# Mutating a minibinder against a bacterial PadR domain

The target, a bacterial protein containing a PadR transcription regulator N-terminal domain: MGKNDHLGEFEQLALLAVLRLGERAYGAAIQEELDRTAGRSSAISSIYITLTRLEAKGLVRSSLGTPPGSDEAGAEETRSRAGKPRRYFAIEPEGIEALKASRETLLSMWDGVEHELETV

The starting design, a 77-residue minibinder with three helices: QPLRLSPEEILEVLAEMFRWRRENYVDDDEPELSEEQEDERAERDARAAYEELGGSESEPVRDAAEIFLARKAAAAQ

Structure prediction before any mutation:
Amino acid sequence: MGKNDHLGEFEQLALLAVLRLGERAYGAAIQEELDRTAGRSSAISSIYITLTRLEAKGLVRSSLGTPPGSDEAGAEETRSRAGKPRRYFAIEPEGIEALKASRETLLSMWDGVEHELETV
Amino acid sequence: QPLRLSPEEILEVLAEMFRWRRENYVDDDEPELSEEQEDERAERDARAAYEELGGSESEPVRDAAEIFLARKAAAAQ
């Protein structure tokens, strides 16, 4: 995992939002989570472009109507006004590994300099 | 070598992608729109994402357009 492909900042935030939301990770919920936790006011369309790219890389998966990996019979299906399903996202194991690699790289860059922030 | 998509071509592909998205699933609670309003919404969504993610110079919008075109081509076979 040390090779060359690392997540951009927005990709990291999107993956983290998906992870934090668990079974509720759909477009509008992801948008709200980014705003609430990271102060990122992003259009839903930007979020879907990012998720599309992450899905093509195998870092997330999606499903229609119910969360990916939901095992519960009777899991509450989100109803739409037009009768259309919601598209839910879930992080893949490869996405978790990518987050861990990105986090480790950043933390290694902080090693030995964290105290410099305290002098201001 | 494939020709590089122009900014206008990227926006057209993204609008088509967002139109397809709204036809197949829902992100929010929005009123039902006419066909013309759906086209206008898809164009606004494409431009908003295009501008937020850095336009044709950035990898995200170009990649997404190319992914959608590749998936569309595969489905047509």

The site centred on the target helix carrying Ile44, Ser45, Ser46, Tyr48, Ile49 and Arg53. A loop containing Ser41, Ser42 and Ala43 led into that helix, and nearby lay a surface formed by the target's Leu64 and Lys84 to Arg87. The binder's helices gathered around the target helix, while the loop after binder helix 1 reached toward the neighbouring surface.

All structures and binding outcomes here were computed, and none was measured. Each round was compared with the baseline, meaning the best design up to that point.

## Round 1: Val61Phe and Ala64Arg

Val61Phe with Ala64Arg was predicted to bind far more weakly, and the starting design remained the baseline. In binder helix 3, Ala64 had rested against the target's Ile49, which Val61 only grazed. The mutant could not be placed reliably on the target. Two bulky replacements may have crowded this hydrophobic spot, though neither was tested alone.

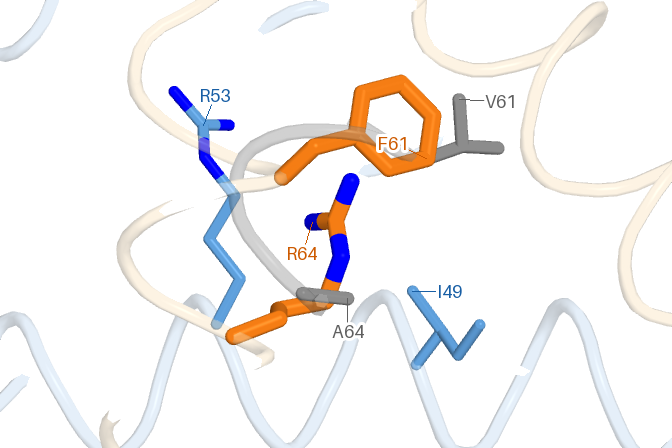
Val61Phe and Ala64Arg near target Ile49 and Arg53, with old side chains in gray, new ones in orange and target residues in blue. In every panel, a dashed line is a polar contact in that particular model; the discussion ignores those that don't recur across predictions.

## Round 2: Val26Pro

Val26Pro decreased predicted affinity and was dropped. Val26, in the binder's loop, had touched the target's Ser80, Lys84 and Arg86 and made a backbone hydrogen bond with its Pro85. Proline kept only the Lys84 contact, and binder Tyr25 lost touch with target Tyr48 and Pro85. Proline has no backbone NH to donate and restricts the chain's shape, either of which could have disturbed the pairing.

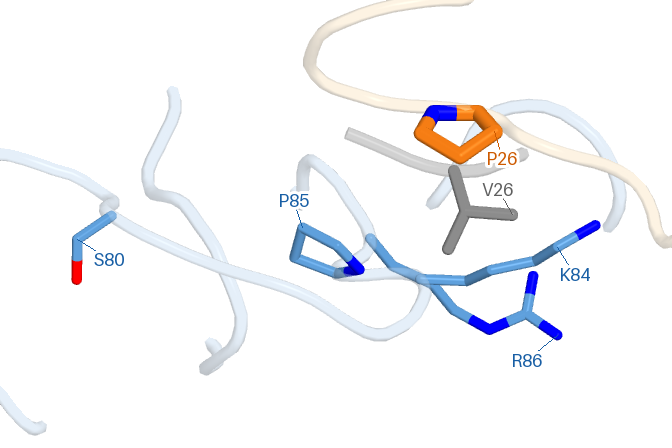
Val26Pro with target Ser80, Lys84, Pro85 and Arg86.

## Round 3: Asp28Trp and Ala49His

Asp28Trp plus Ala49His gave a much poorer predicted binder, which was discarded. The binder's loop residue Asp28 had brushed target Ile44 and Arg86, while Ala49 in binder helix 2 sat against target Ser45. No dependable complex emerged for the mutant. Histidine may have been too large for alanine's space, but the tryptophan could equally have been responsible.

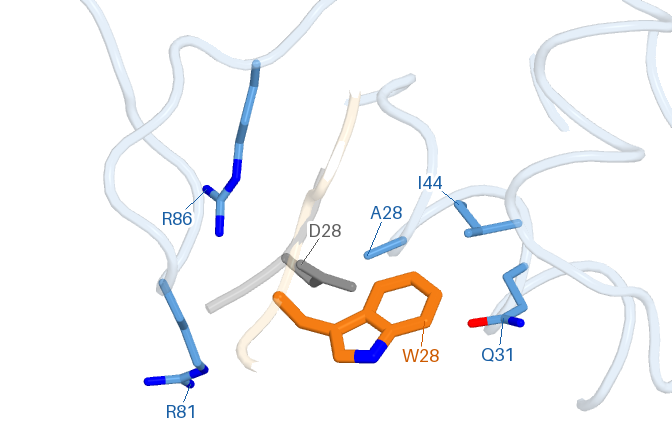
Asp28Trp with target Ala28, Gln31, Ile44, Arg81 and Arg86.

## Round 4: Leu14Ile and Tyr25Pro

Together, Leu14Ile and Tyr25Pro were predicted to weaken binding, so the baseline stood. Isoleucine in binder helix 1 preserved leucine's contact with target Ile49. Tyr25 had spread across the target's Tyr48, Leu64, Pro85 and Arg87, whereas proline only skimmed Tyr48 and Pro85. The backbone bond from binder Val26 to target Pro85 also vanished, suggesting a distorted loop, although the two mutations were not separated.

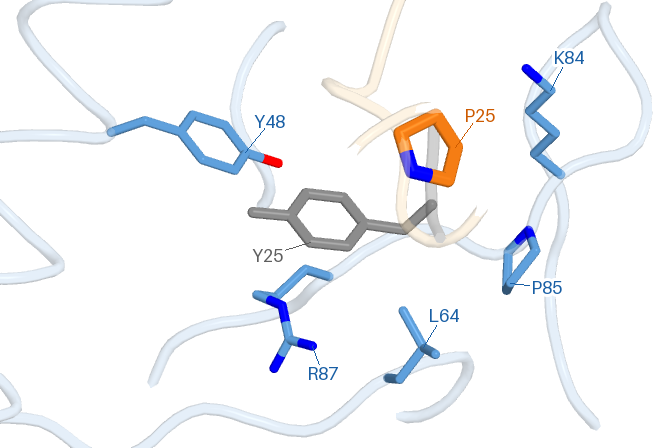
Tyr25Pro with target Tyr48, Leu64, Pro85 and Arg87.

## Round 5: Ala48Lys

Ala48Lys left predicted affinity about the same and was not adopted. The longer side chain, on binder helix 2, settled against target Ala43, which alanine had hardly reached. Meanwhile binder Glu52 lost its hydrogen bond to target Ser42, and binder Arg71 came near the like-charged target Arg87. The gain and the costs may have cancelled.

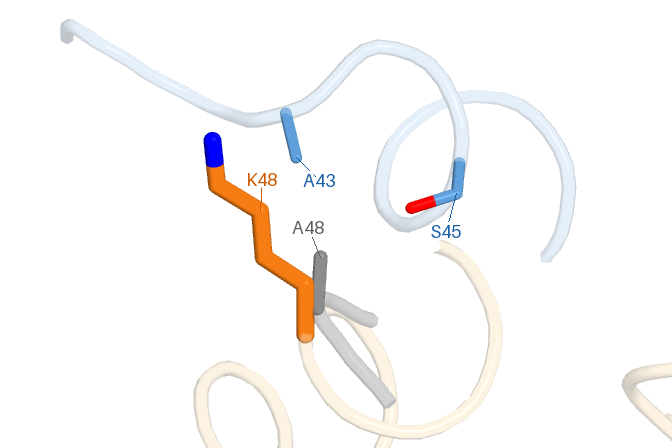
Ala48Lys with target Ala43 and Ser45.

## Round 6: Tyr25Val

With Tyr25Val, predicted binding was essentially unchanged, and the baseline kept its tyrosine. Valine retained only target Leu64 among the ring's partners, while binder Met17 and Leu53 picked up contacts with target Ile49 and Phe10, respectively. An aromatic ring therefore seemed dispensable at this loop position, perhaps because packing elsewhere compensated.

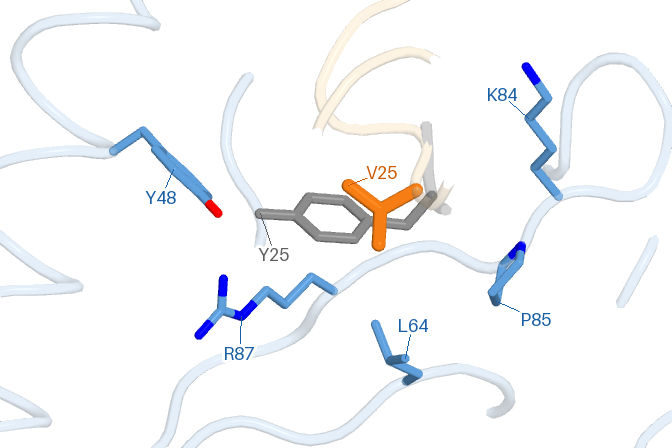
Tyr25Val with target Tyr48, Leu64, Pro85 and Arg87.

## Round 7: Val26Leu and Asp27Ala

The Val26Leu and Asp27Ala mutant was predicted to bind more weakly and was set aside. Leucine lay against target Tyr48 and Arg86 but lacked valine's backbone bond to Pro85. Alanine gave up aspartate's contact with target Ile44. Losing the backbone pairing echoed round 2 and was a plausible cause, though the change at binder position 27 may have contributed.

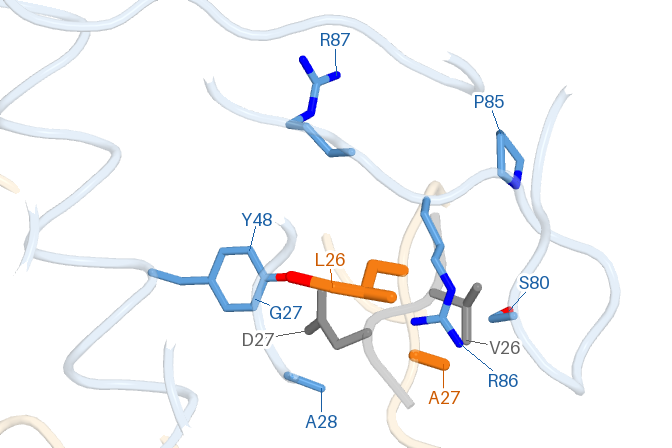
Val26Leu and Asp27Ala with target Tyr48, Ser80, Pro85 and Arg86.

## Round 8: Pro31Asp

Pro31Asp made little difference to predicted affinity and was not retained. The binder's loop proline had been only marginally in contact with target Arg81. Aspartate could in principle have paired with that positive charge, but it found no lasting partner, and neighbouring binder Glu30 lost its backbone hydrogen bond to the same arginine.

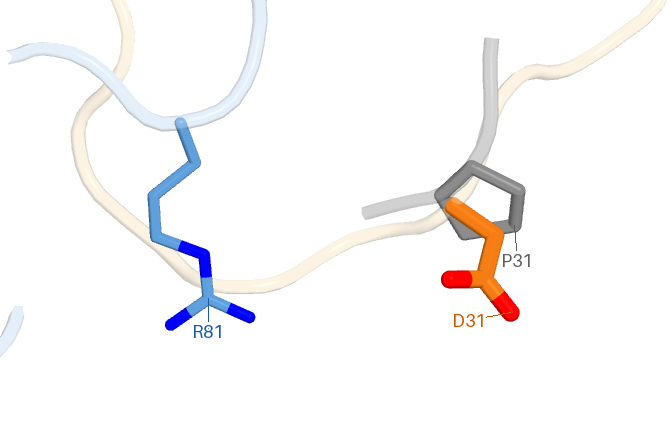
Pro31Asp with target Arg81.

## Round 9: Arg21Tyr and Tyr25Leu

Predicted affinity fell sharply with Arg21Tyr and Tyr25Leu, and both were rejected. Tyr21, on binder helix 1, kept arginine's contact with target Tyr48 and added a hydrogen bond to Thr52. Leu25 still touched target Tyr48 and Arg87 but lost Leu64 and Pro85. These modest shifts did not explain so large a drop. The tolerance of valine at binder position 25 cast some suspicion on the loss of Arg21, without isolating it.

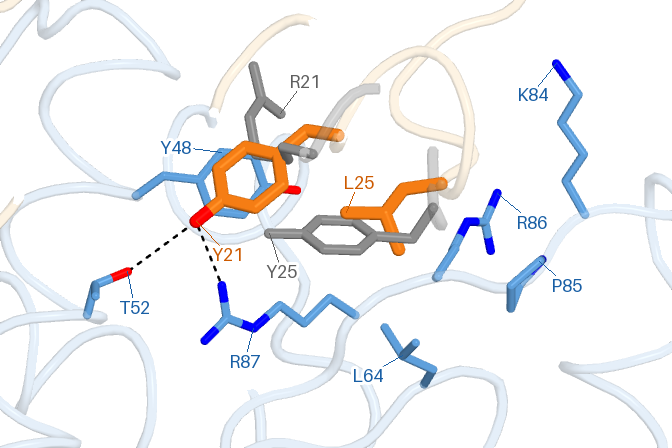
Arg21Tyr and Tyr25Leu with target Tyr48, Thr52, Leu64, Pro85 and Arg87.

## Round 10: Asp27Met and Glu52Leu

Asp27Met combined with Glu52Leu was predicted to weaken binding greatly, leaving the baseline as it was. Binder Asp27 had touched target Ile44, and Glu52 in binder helix 2 had hydrogen-bonded to target Ser42, Ser46 and the Ala43 backbone. The mutant yielded no trustworthy binding arrangement. A leucine side chain cannot satisfy those polar groups, which offered a likely explanation, although methionine's share was unknown.

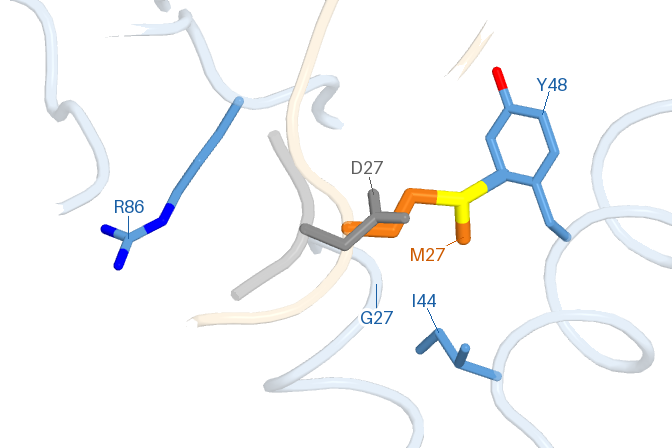
Asp27Met with target Gly27, Ile44, Tyr48 and Arg86.

## Round 11: Glu52Arg

Glu52Arg produced a poorer predicted binder and was not kept. Arginine bonded to the backbone of target Ser41 in place of glutamate's network with Ser42, Ala43 and Ser46. Farther away, the salt bridge between binder Glu59 and target Arg53 disappeared. This single mutation suggested that polarity was insufficient: the hydroxyls and backbone NH at the start of the target helix suited an acceptor such as glutamate better than a donor.

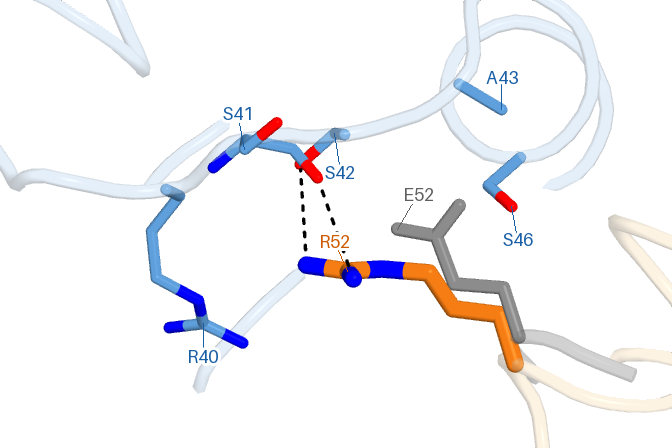
Glu52Arg with target Ser41, Ser42, Ala43 and Ser46.

## Round 12: Arg71Met

Arg71Met had no clear effect on predicted binding, and the baseline was unchanged. Arg71, on binder helix 3, had made only glancing contact with target Thr52, Glu55 and Ala56, and methionine made none that persisted. The position appeared too peripheral for its charge to matter much.

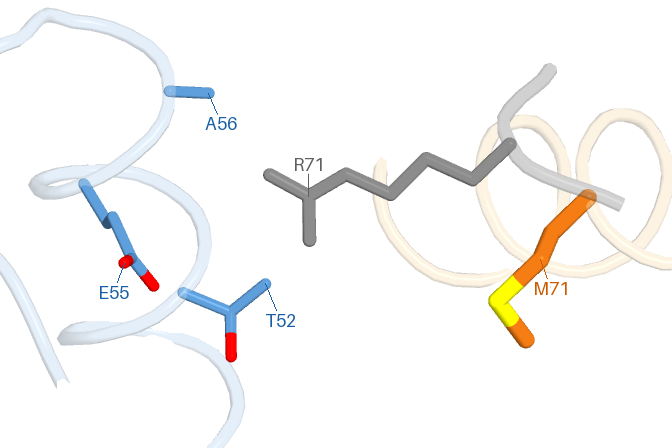
Arg71Met with target Thr52, Glu55 and Ala56.

## Round 13: Phe18Ser

Phe18Ser was predicted to bind more tightly and became the baseline. Phenylalanine on binder helix 1 had pressed against target Ser45, Tyr48 and Ile49, whereas serine just reached Ser45. Elsewhere, binder Glu52 gained a salt bridge with target Arg40 and binder Leu53 met target Phe10, though several other contacts were lost. Removing the ring may have let the helices seat more comfortably, but the contacts alone did not establish why the smaller residue did better.

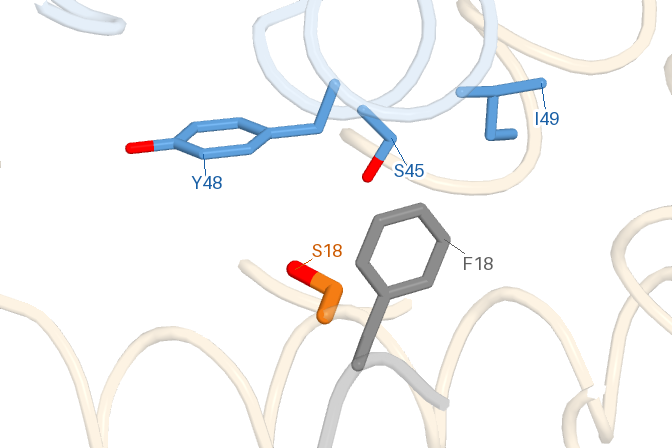
Phe18Ser with target Ser45, Tyr48 and Ile49.

## Round 14: Tyr25Phe and Asp45Leu

Tyr25Phe with Asp45Leu roughly matched the new baseline in predicted affinity and was not carried forward. Phenylalanine kept tyrosine's contacts and added target Pro85. In binder helix 2, leucine traded aspartate's hydrogen bonds to target Ile44 and Ser45 for nonpolar contact with Ile44. Binder Ser18 now bonded to target Ser45, and binder Asp29 paired with target Arg81, possibly offsetting the loss.

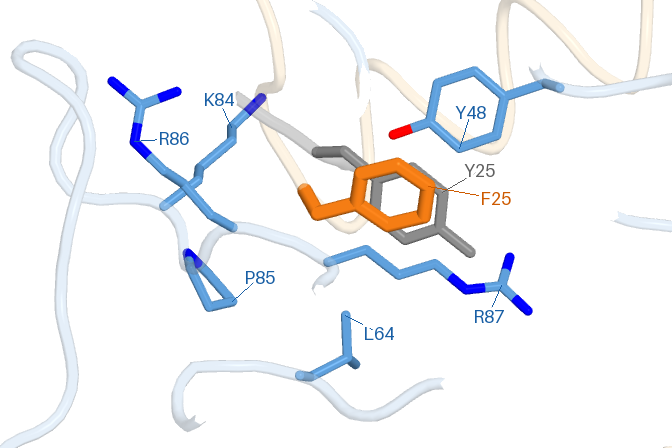
Tyr25Phe with target Tyr48, Leu64, Pro85 and Arg87.

## Round 15: Tyr25Phe and Val26Pro

Pairing Tyr25Phe with Val26Pro lowered predicted affinity, so neither was kept. Phe25 held target Leu64 and Arg87 but lost Tyr48. Pro26 again lacked the backbone bond to target Pro85, and binder Arg22 lost its backbone bond to target Lys84. Proline was the likelier cause, having produced similar changes by itself in round 2.

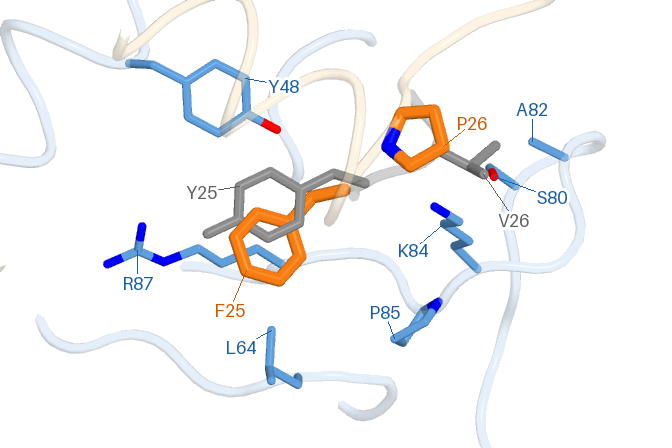
Tyr25Phe and Val26Pro with target Tyr48, Leu64, Lys84, Pro85 and Arg87.

## Round 16: Asp45Thr

Asp45Thr was predicted to weaken binding, and aspartate stayed. Threonine kept a hydrogen bond to target Ser45 but lost those to the backbone of Ile44 and Ser45, where a carboxylate suits the exposed NH groups of a helix's first turn. Leucine had also lost these bonds in round 14 without a net penalty, so they were evidently replaceable. Threonine may have offered neither aspartate's bonding nor leucine's packing, though leucine was only tested alongside Tyr25Phe.

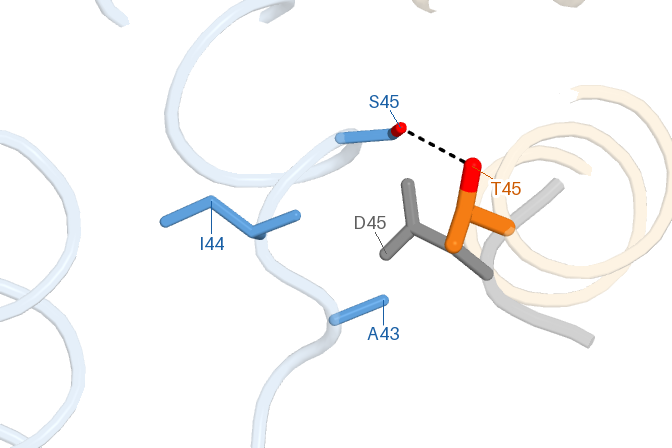
Asp45Thr with target Ala43, Ile44 and Ser45.

## Round 17: Ala48Lys and Ser56Ala

Ala48Lys plus Ser56Ala increased predicted affinity, and this design became the baseline. Where alanine had scarcely met the target, Lys48 hydrogen-bonded to the side chain and backbone of target Ser41 and lay along Ser42 and Ala43. Binder loop position 56 had no stable target contact before or after. Binder Asp27 gained a backbone bond to target Ala28 and binder Asp29 a salt bridge to target Arg86, while binder Glu52 lost its bonds to target Arg40 and Ser42.

Lysine's reach and donor group suited the target loop, but it had been neutral alone in round 5. The gain could therefore have depended on Ser56Ala, the inherited Phe18Ser, or both.

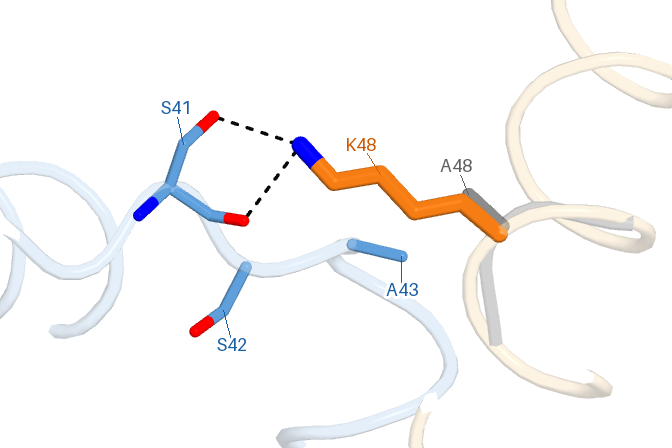
Ala48Lys with target Ser41, Ser42 and Ala43.

## Round 18: Glu43Arg

Predicted binding held about level with Glu43Arg, which was not adopted. Neither side chain at this position in binder helix 2 engaged the target consistently, probably explaining why a charge reversal mattered so little.

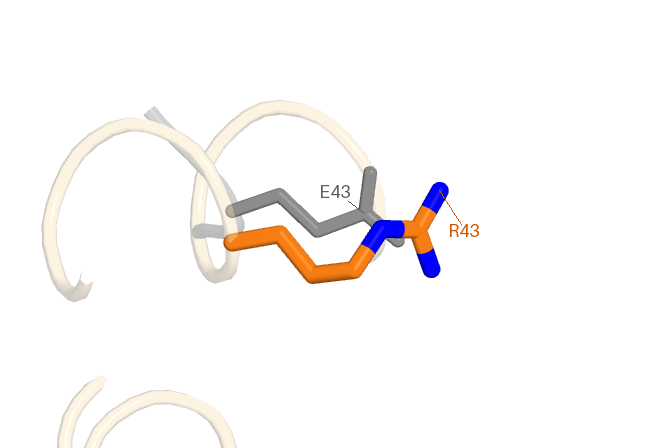
Glu43Arg, with no target residue close enough to be drawn.

## Round 19: Lys48His and Glu52Val

Lys48His and Glu52Val made a far poorer predicted binder, and the baseline was retained. Histidine stayed against target Ser42 and Ala43 but lost lysine's bonds to Ser41. Valine touched target Phe10 and abandoned the bonds to Ala43 and Ser46. Binder Asp45 also lost its hold on the backbone of target Ile44 and Ser45. The combined loss of polar contacts probably drove the decline, though it could not be assigned to either mutation.

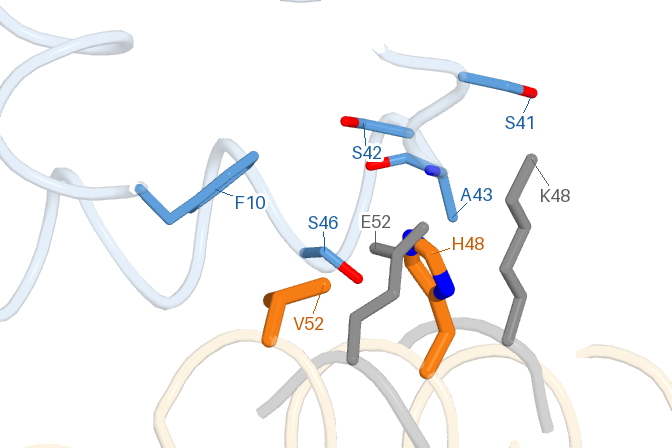
Lys48His and Glu52Val with target Phe10, Ser41, Ser42, Ala43 and Ser46.

## The best design

The design from round 17, carrying Phe18Ser, Ala48Lys and Ser56Ala, was best overall. It was predicted to bind far more tightly than the starting design, with a confidently modelled interface.

Its sequence: QPLRLSPEEILEVLAEMSRWRRENYVDDDEPELSEEQEDERAERDARKAYEELGGAESEPVRDAAEIFLARKAAAAQ

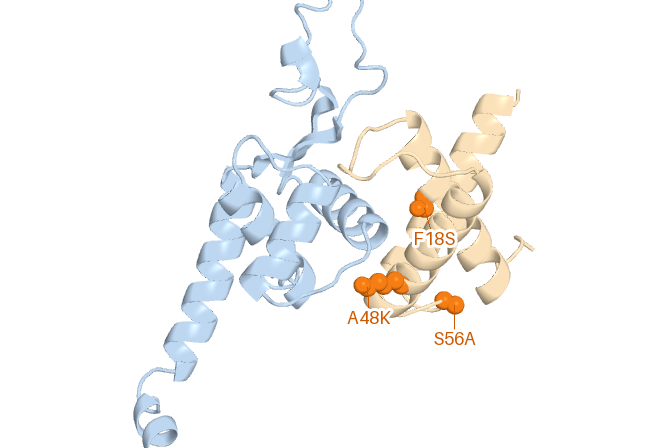
The whole final complex, with the target in pale blue, the binder in pale orange and side chains that differ from the start as orange spheres.

## What the target wants from a binder

The predictions favored polar partners from binder helix 2 for the target's Ser41 to Ser46. Binder Glu52 accepted hydrogen bonds there, and every design replacing it was a poorer predicted binder. Aspartate was preferred to threonine at binder position 45, although leucine was tolerated alongside Tyr25Phe. Lysine at 48 reached target Ser41 in the design that also held Ser18 and Ala56.

In the binder's loop, the predictions favored Val26 with its backbone paired to target Pro85, and disfavored designs with proline at 25 or 26. Position 25 accepted an aromatic ring or valine against target Leu64. Nearby, binder Arg21 lay against target Ile44 and Tyr48, and binder Asp29 paired with target Arg86.

Around target Ile49, the favored design used nonpolar Leu53 and Ala64, while its acidic Glu59 and Asp63 met target Arg53, though Leu53 and the two acids were never varied. Serine was favored over phenylalanine at binder position 18, and the paired mutations that enlarged Ala49 or Ala64 argued for avoiding bulk against the target helix. Changes at the binder's outlying positions 31, 43 and 71 offered no predicted benefit.